Target, large ribosomal subunit protein eL33 (possibly a single domain): MKGKILSYRRGRRKQNVNQMLIEVENVTSKEDAEKLVGKKLVWETPGGREIKGELIAVHGGKGVLRAKFERNLPGQSITTFVEIEG

Starting nanobody, numbered sequentially along the chain: QVQLQESGGGLVQAGGSLRLSCAASGHTSSIRRVGWFRQAPGKEREFVGAIYLRIGFTSYADSVKDRFTISRDNAKNTVYLEMNNLKPEDTAVYYCAAIVRPGPLSYYPEYYNYWGQGTQVTVSS

Computed backbone of the complex, before any changes:
Amino acid sequence: MKGKILSYRRGRRKQNVNQMLIEVENVTSKEDAEKLVGKKLVWETPGGREIKGELIAVHGGKGVLRAKFERNLPGQSITTFVEIEG
Amino acid sequence: QVQLQESGGGLVQAGGSLRLSCAASGHTSSIRRVGWFRQAPGKEREFVGAIYLRIGFTSYADSVKDRFTISRDNAKNTVYLEMNNLKPEDTAVYYCAAIVRPGPLSYYPEYYNYWGQGTQVTVSS
Repeated sequence: MKGKILSYRRGRRKQNVNQMLIEVENVTSKEDAEKLVGKKLVWETPGGREIKGELIAVHGGKGVLRAKFERNLPGQSITTFVEIEG
Repeated sequence: QVQLQESGGGLVQAGGSLRLSCAASGHTSSIRRVGWFRQAPGKEREFVGAIYLRIGFTSYADSVKDRFTISRDNAKNTVYLEMNNLKPEDTAVYYCAAIVRPGPLSYYPEYYNYWGQGTQVTVSS
């Protein structure tokens, strides 16, 4: 399934640059988003490097989740897509 | 310079299982992902699932999730599609395909650079 990177997760003092907010295609409720917690995802750099992550928590009530990636994502990842395991 | 060949198709009763193979030859080190697609008569080619060869990440279409499993044997340059609990609506020609360039998503057929010739799967009721 497809997700869109919306933004960095904002911390109290600094952004968590390896944590991102993800809007998941066809997920619009908190209940449906909760079913996705634990799923793996991947973001691919323009140069072809695959960066793995995991959906770790629901964010808000509209089908947005927080993902933690194995390394920092660049700002250019924002508005691009990720592939989420089915 | 990549060649793909599917095998393992055939006739199976509903509820049965099949395992398809996708054997790669040629410049196989360039392959980043292998995807499985299927096409029923009179329908458009549809995404079934894909595997990222380096990291083992898999993704599936909703219609086959929990019934189909993709795996790989990198030493044999082969990707498998294990299909369980088959239904008549799974009847189609199954294609494997390879992506050799960086790309964002696996389910767009236009992103795949090389295609196999296909293997028929027929599920009788």

All structures and binding effects here are computed, not measured.

## Round 1: F57I

Phe57, in the binder's CDR2, lies against target Lys40, Leu41, Val42, Glu83, Ile84 and Glu85. With isoleucine, predicted affinity is higher, and F57I enters the baseline. Ile57 gives up Glu83 and Ile84 but reaches Lys52. Binder Ile55 now meets target Val42, and binder Thr58 forms a backbone hydrogen bond with target Gly86. The smaller hydrophobic side chain may let the loop settle more snugly.

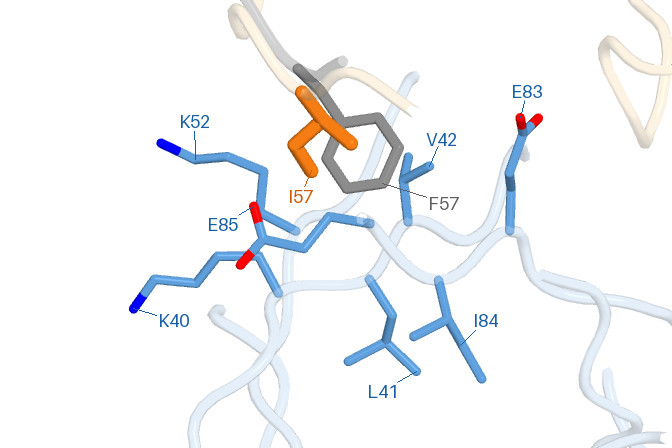
F57I near target Lys40, Val42, Lys52 and Glu85, with the old side chain gray, the new one orange and target residues blue. In every panel, a dashed line is a polar contact in that particular model; the text goes by what most predictions agree on, which may be fewer bonds.

## Round 2: G103Y

CDR3 Gly103 hydrogen-bonds through its backbone to target Glu44. Tyrosine leaves predicted affinity about the same, so glycine stays. The bond survives, and the ring finds no partner of its own.

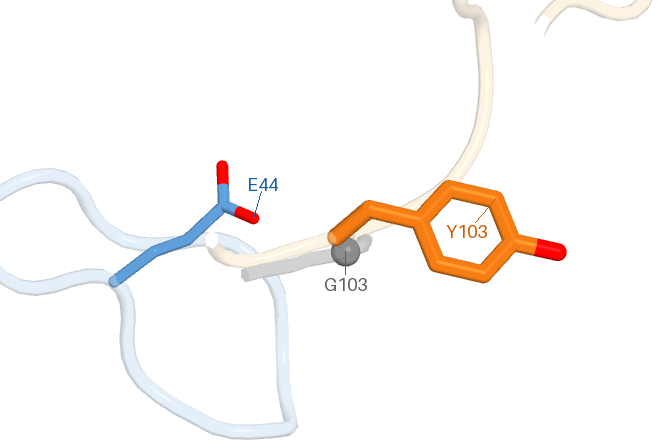
G103Y beside target Glu44.

## Round 3: T58F

Binder Thr58 makes the backbone bond to target Gly86. Phenylalanine is computed to be roughly neutral and is not adopted. That bond needs no particular side chain and persists, while a new one from binder Tyr108 to target Lys2 brings no evident gain.

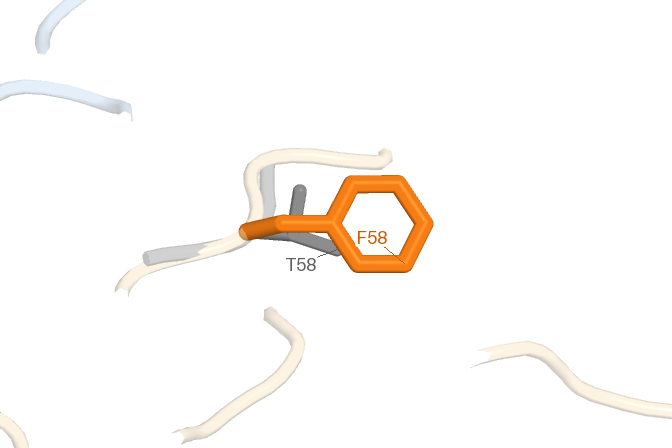
T58F, with no target residue close enough to draw.

## Round 4: Y52R and L105G

CDR2 Tyr52 rests on target Val42, Glu50 and Glu83, hydrogen-bonding to the last. CDR3 Leu105 covers target Lys2, Phe81 and Glu83. Together the replacements are predicted to impair binding severely. Arg52 keeps Val42 and forms salt bridges with Glu44, Glu50 and Glu83, but Gly105 has no lasting contact, and binder Tyr107 lets go of Lys2. Lost packing may outweigh the new charge pairs, though the two effects cannot be separated here.

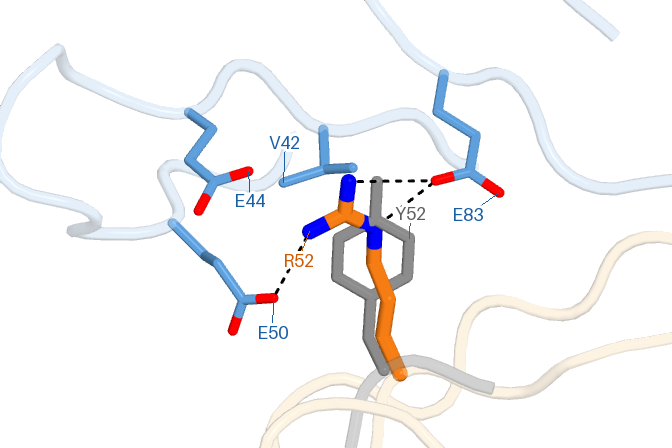
Y52R among target Val42, Glu44, Glu50 and Glu83.

## Round 5: I55Y

CDR2 Ile55 nestles against target Val42, Glu50 and Lys52. With tyrosine, the nanobody is far less likely to bind, by the model. No reliable binding pose emerges, so any reason is tentative, but the ring may be too bulky for this spot.

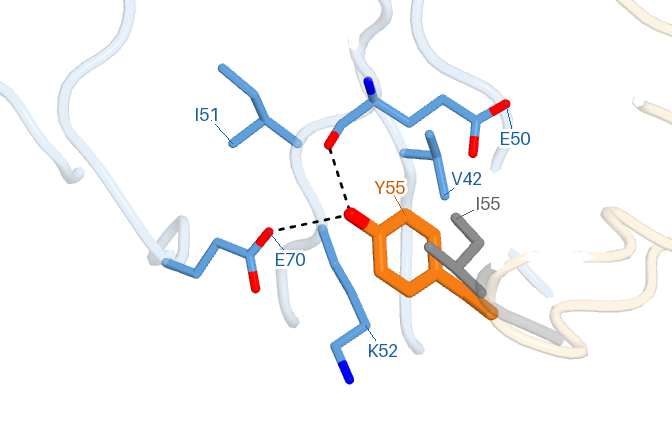
I55Y near target Val42, Glu50 and Lys52.

## Round 6: S59R

CDR2 Ser59 touches and hydrogen-bonds to target Glu83. Arginine is computed to be unfavorable. It lies against target Met1 instead, while binder Tyr107 loses its backbone-directed bonds to Met1 and Lys2. The long side chain probably crowds the tyrosine, a cost that a new salt bridge from binder Arg33 to Glu83 does not offset.

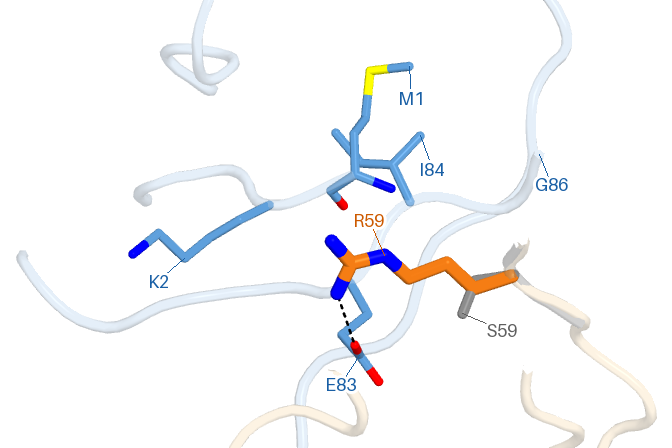
S59R near target Met1, Lys2 and Glu83.

## Round 7: Y107D

CDR3 Tyr107 hydrogen-bonds to the backbone of target Met1 and Lys2, and leans on both and on Glu83. Predicted affinity is much lower with aspartate, and the model cannot place the binder with confidence. A short acidic side chain would plausibly lose the ring's reach and be repelled by Glu83.

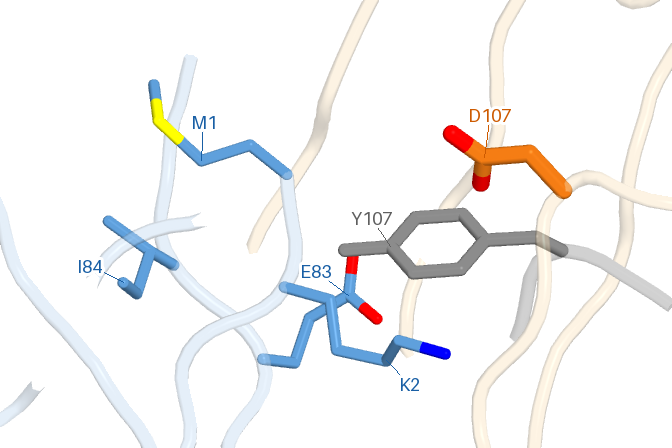
Y107D near target Met1, Lys2 and Glu83.

## Round 8: I55D

Aspartate replaces binder Ile55, the residue against target Val42, Glu50 and Lys52. This is predicted to impair binding greatly, and the pose is again uncertain. Putting a charge against Val42, close to the like-charged Glu50, is probably costly. Alongside round 5, this suggests a need for a compact hydrophobic residue.

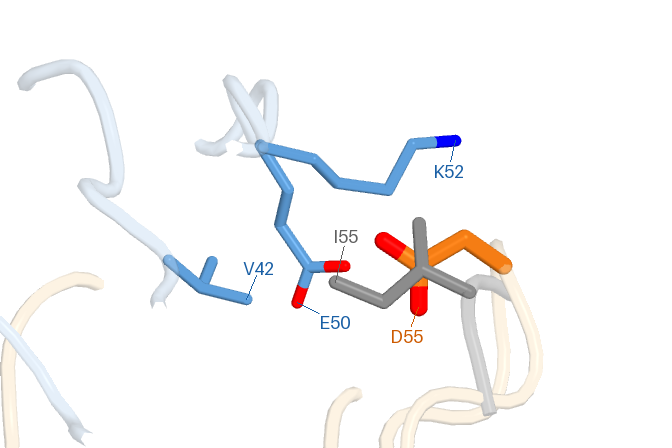
I55D near target Val42, Glu50 and Lys52.

## Round 9: Y52N and I55M

Binder Tyr52 and Ile55 share target Val42 and Glu50, with the tyrosine also bonding to Glu83 and the isoleucine touching Lys52. The pair of replacements is computed to be strongly unfavorable. Without a dependable pose, the contacts offer no explanation, and the loss cannot be assigned to either one.

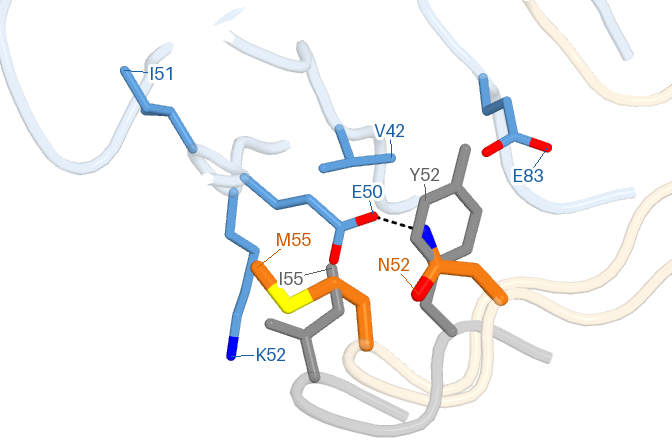
Y52N and I55M near target Val42, Glu50, Lys52 and Glu83.

## Round 10: S106R

CDR3 Ser106 holds target Glu83 through both backbone and side-chain hydrogen bonds. Arginine makes the design much less likely to bind, by the model. Despite its complementary charge, Arg106 makes no stable contact, and binder Tyr52 also loses its bond to Glu83. The site seems to need a small residue that can approach the carboxylate closely.

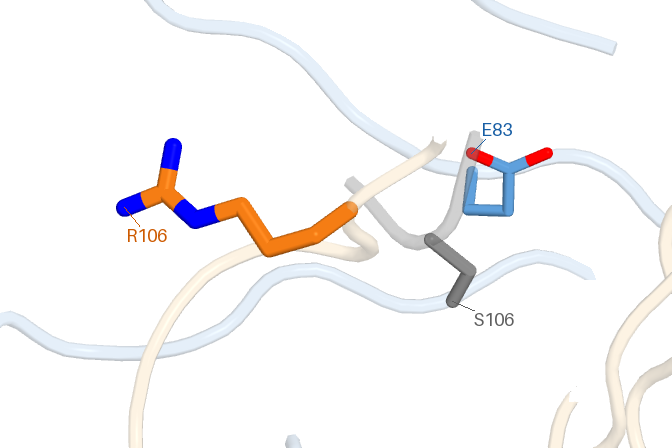
S106R beside target Glu83.

## Round 11: Y107H

Histidine replaces binder Tyr107, which spans target Met1, Lys2 and Glu83. Predicted affinity is lower, though the drop is smaller than with aspartate. His107 keeps no consistent contact. Both variants suggest that tyrosine's length and hydroxyl matter for reaching the target's N-terminus.

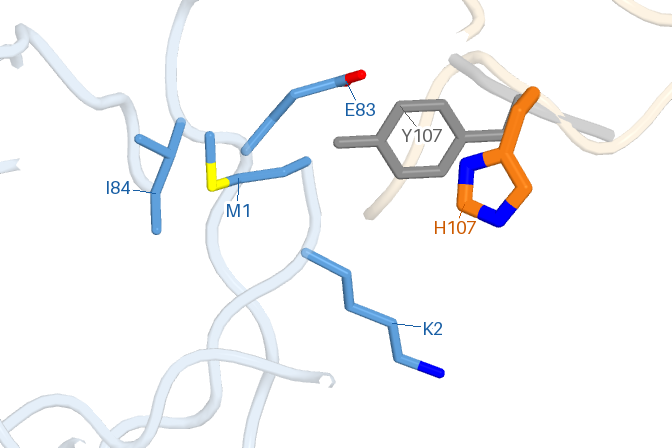
Y107H near target Met1, Lys2 and Glu83.

## Round 12: S59T and P104R

Binder Ser59 bonds to target Glu83, while CDR3 Pro104 only grazes target Glu44. The two replacements are predicted to improve binding, and both join the baseline. Thr59 trades Glu83 for hydrogen bonds to the backbone of target Met1 and Ile84, and Arg104 still only brushes Glu44. Binder Tyr108 gains a bond to target Lys2 as binder Leu105 leaves it. The new bonds or the added positive charge could help, but neither replacement is tested alone.

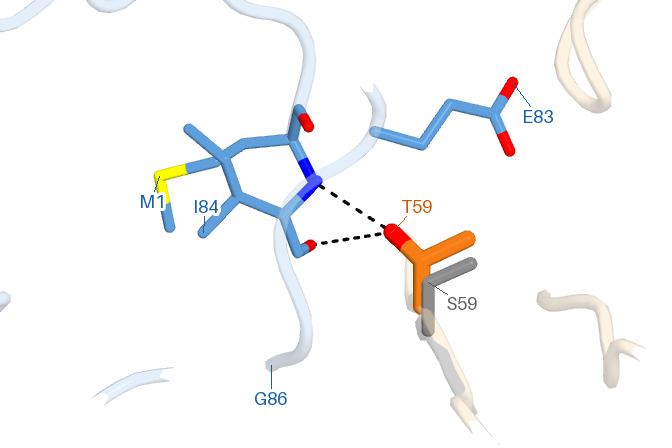
S59T among target Met1, Glu83, Ile84 and Gly86.

## Round 13: Y52N and R104K

Binder Tyr52 engages target Val42, Glu50 and Glu83, whereas Arg104 is at the fringe of Glu44. With asparagine and lysine, predicted affinity is far lower. Asn52 scarcely reaches Val42 and Glu50, and Lys104 stays peripheral. Binder Arg33 gains salt bridges to Glu50 and Glu83 without rescuing the design. Losing the ring is the likelier cause, although lysine may contribute.

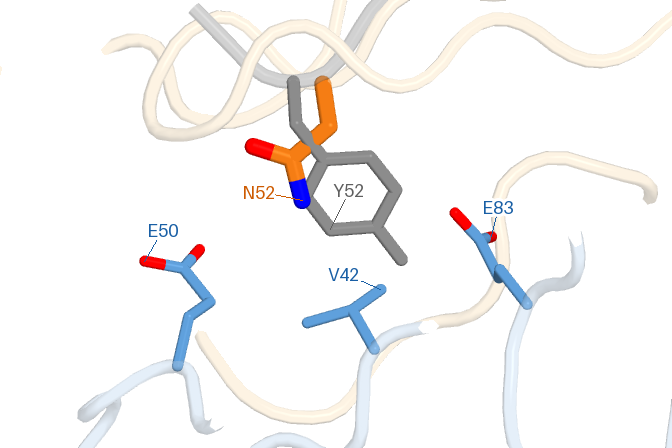
Y52N near target Val42, Glu50 and Glu83.

## Round 14: Y111E

CDR3 Tyr111 has no persistent contact with the target. Glutamate is computed to be favorable and is carried into the baseline. It makes no steady contact either, but binder Arg33 gains a salt bridge to target Glu83, while binder Arg32 stops packing against target Gly48. The effect may be indirect, through loop shape. The same bridge appears in unfavorable rounds, so the contacts do not fully explain the gain.

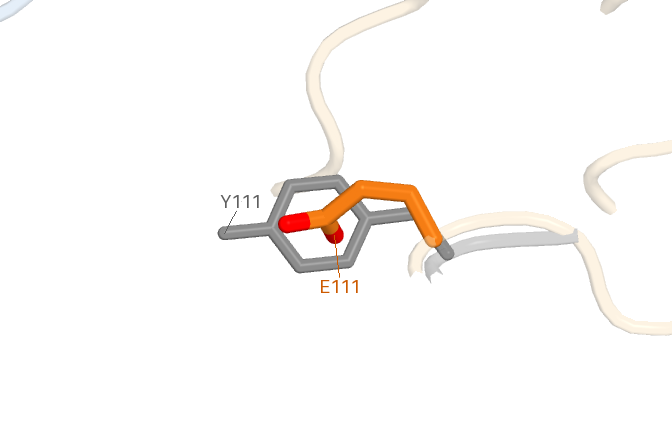
Y111E, with no target residue within drawing distance.

## Round 15: Y52R

Arginine alone now replaces binder Tyr52, still set against target Val42, Glu50 and Glu83. The design is less likely to bind, by the model. Arg52 again bridges Glu44, Glu50 and Glu83, while binder Arg54 loses its bond to the Glu50 backbone. The ring's fit appears to be worth more than these salt bridges. The larger loss in round 4 hints that Leu105 matters too, though the baselines differ.

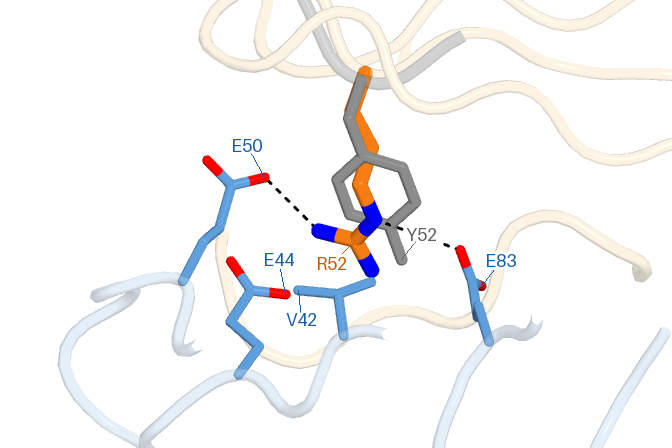
Y52R among target Val42, Glu44, Glu50 and Glu83.

## Round 16: R54Y and T59P

CDR2 Arg54 holds target Glu50 by a salt bridge and a bond to its backbone, and binder Thr59 bonds to target Met1 and Ile84. The combination is predicted to impair binding. Tyr54 and Pro59 make only glancing contacts, and binder Tyr60 loses its backbone bond to target Gly86. Either could be responsible, since tyrosine lacks the charge and proline cannot donate a hydrogen bond.

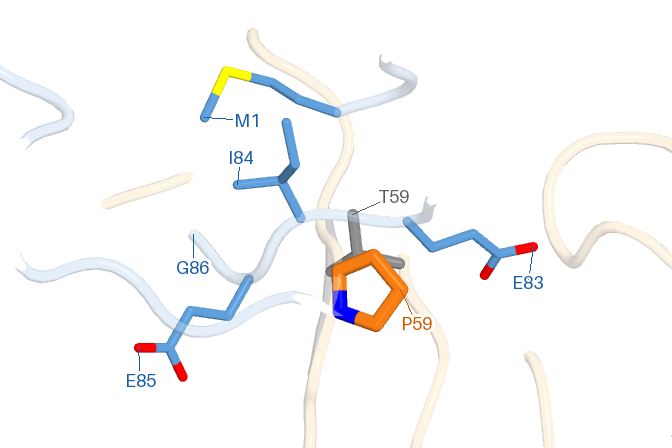
T59P near target Met1, Glu83, Ile84, Glu85 and Gly86.

## Round 17: T58N and Y108D

Binder Thr58 pairs with the backbone of target Gly86, and CDR3 Tyr108 bonds to target Lys2. Predicted affinity is lower with these replacements, so the baseline stands. Asn58 keeps its bond, but Asp108 has no steady partner, and binder Tyr107 slips off target Glu83. Since position 58 tolerates phenylalanine, Y108D is the more probable cause, though it is not isolated.

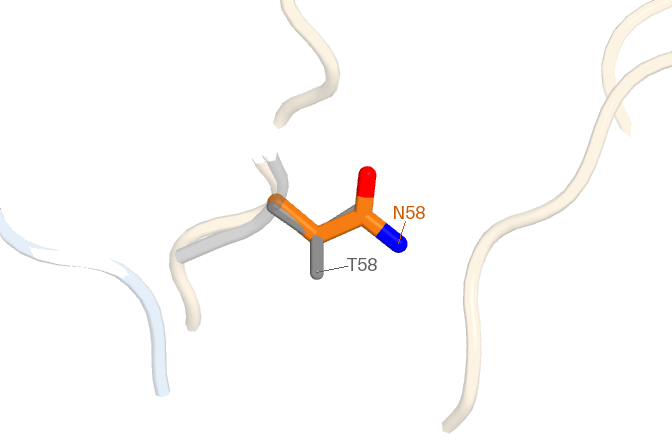
T58N, with no target residue near enough to show.

## What the target wants

The best design carries F57I, S59T, P104R and Y111E. It has a confidently modelled interface and much higher predicted affinity than the start.

Final sequence: QVQLQESGGGLVQAGGSLRLSCAASGHTSSIRRVGWFRQAPGKEREFVGAIYLRIGITTYADSVKDRFTISRDNAKNTVYLEMNNLKPEDTAVYYCAAIVRPGRLSYYPEEYNYWGQGTQVTVSS

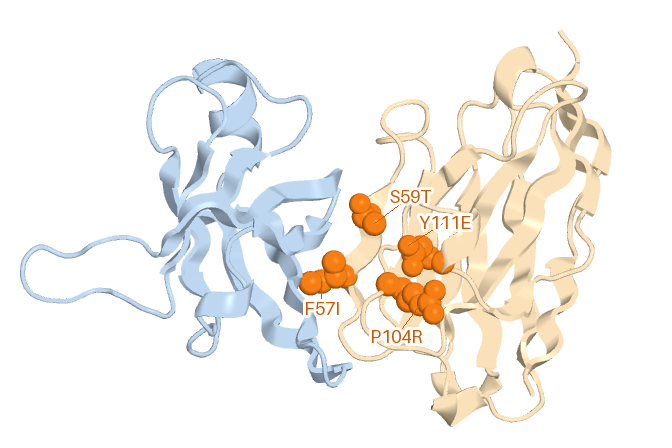
The final complex, with the target pale blue, the binder pale orange and the changed side chains as orange spheres.

The predictions favor a close fit by CDR2 and CDR3 against the target's strands. Around target Val42, that means tyrosine at binder position 52 and compact hydrophobic isoleucines at 55 and 57. Target Glu83 is best served by a small hydrogen-bonding serine at 106, with Leu105 covering it and Phe81. The target's N-terminus suits tyrosine at 107, probably also at 108, and a small hydroxyl-bearing residue at 59.

Binder arginines 32, 33 and 54 pair with target Glu44, Glu50 and Glu83 in the final model. Positions 58 and 103 bond through their backbones and tolerate large rings, while glutamate is preferred to tyrosine at 111, outside the contact surface.

The predictions argue against a bulky ring or an acid at 55, shorter side chains at 107, and arginine at 52, 59 or 106. Even on this glutamate-rich surface, added positive charge does not appear to make up for a disturbed fit.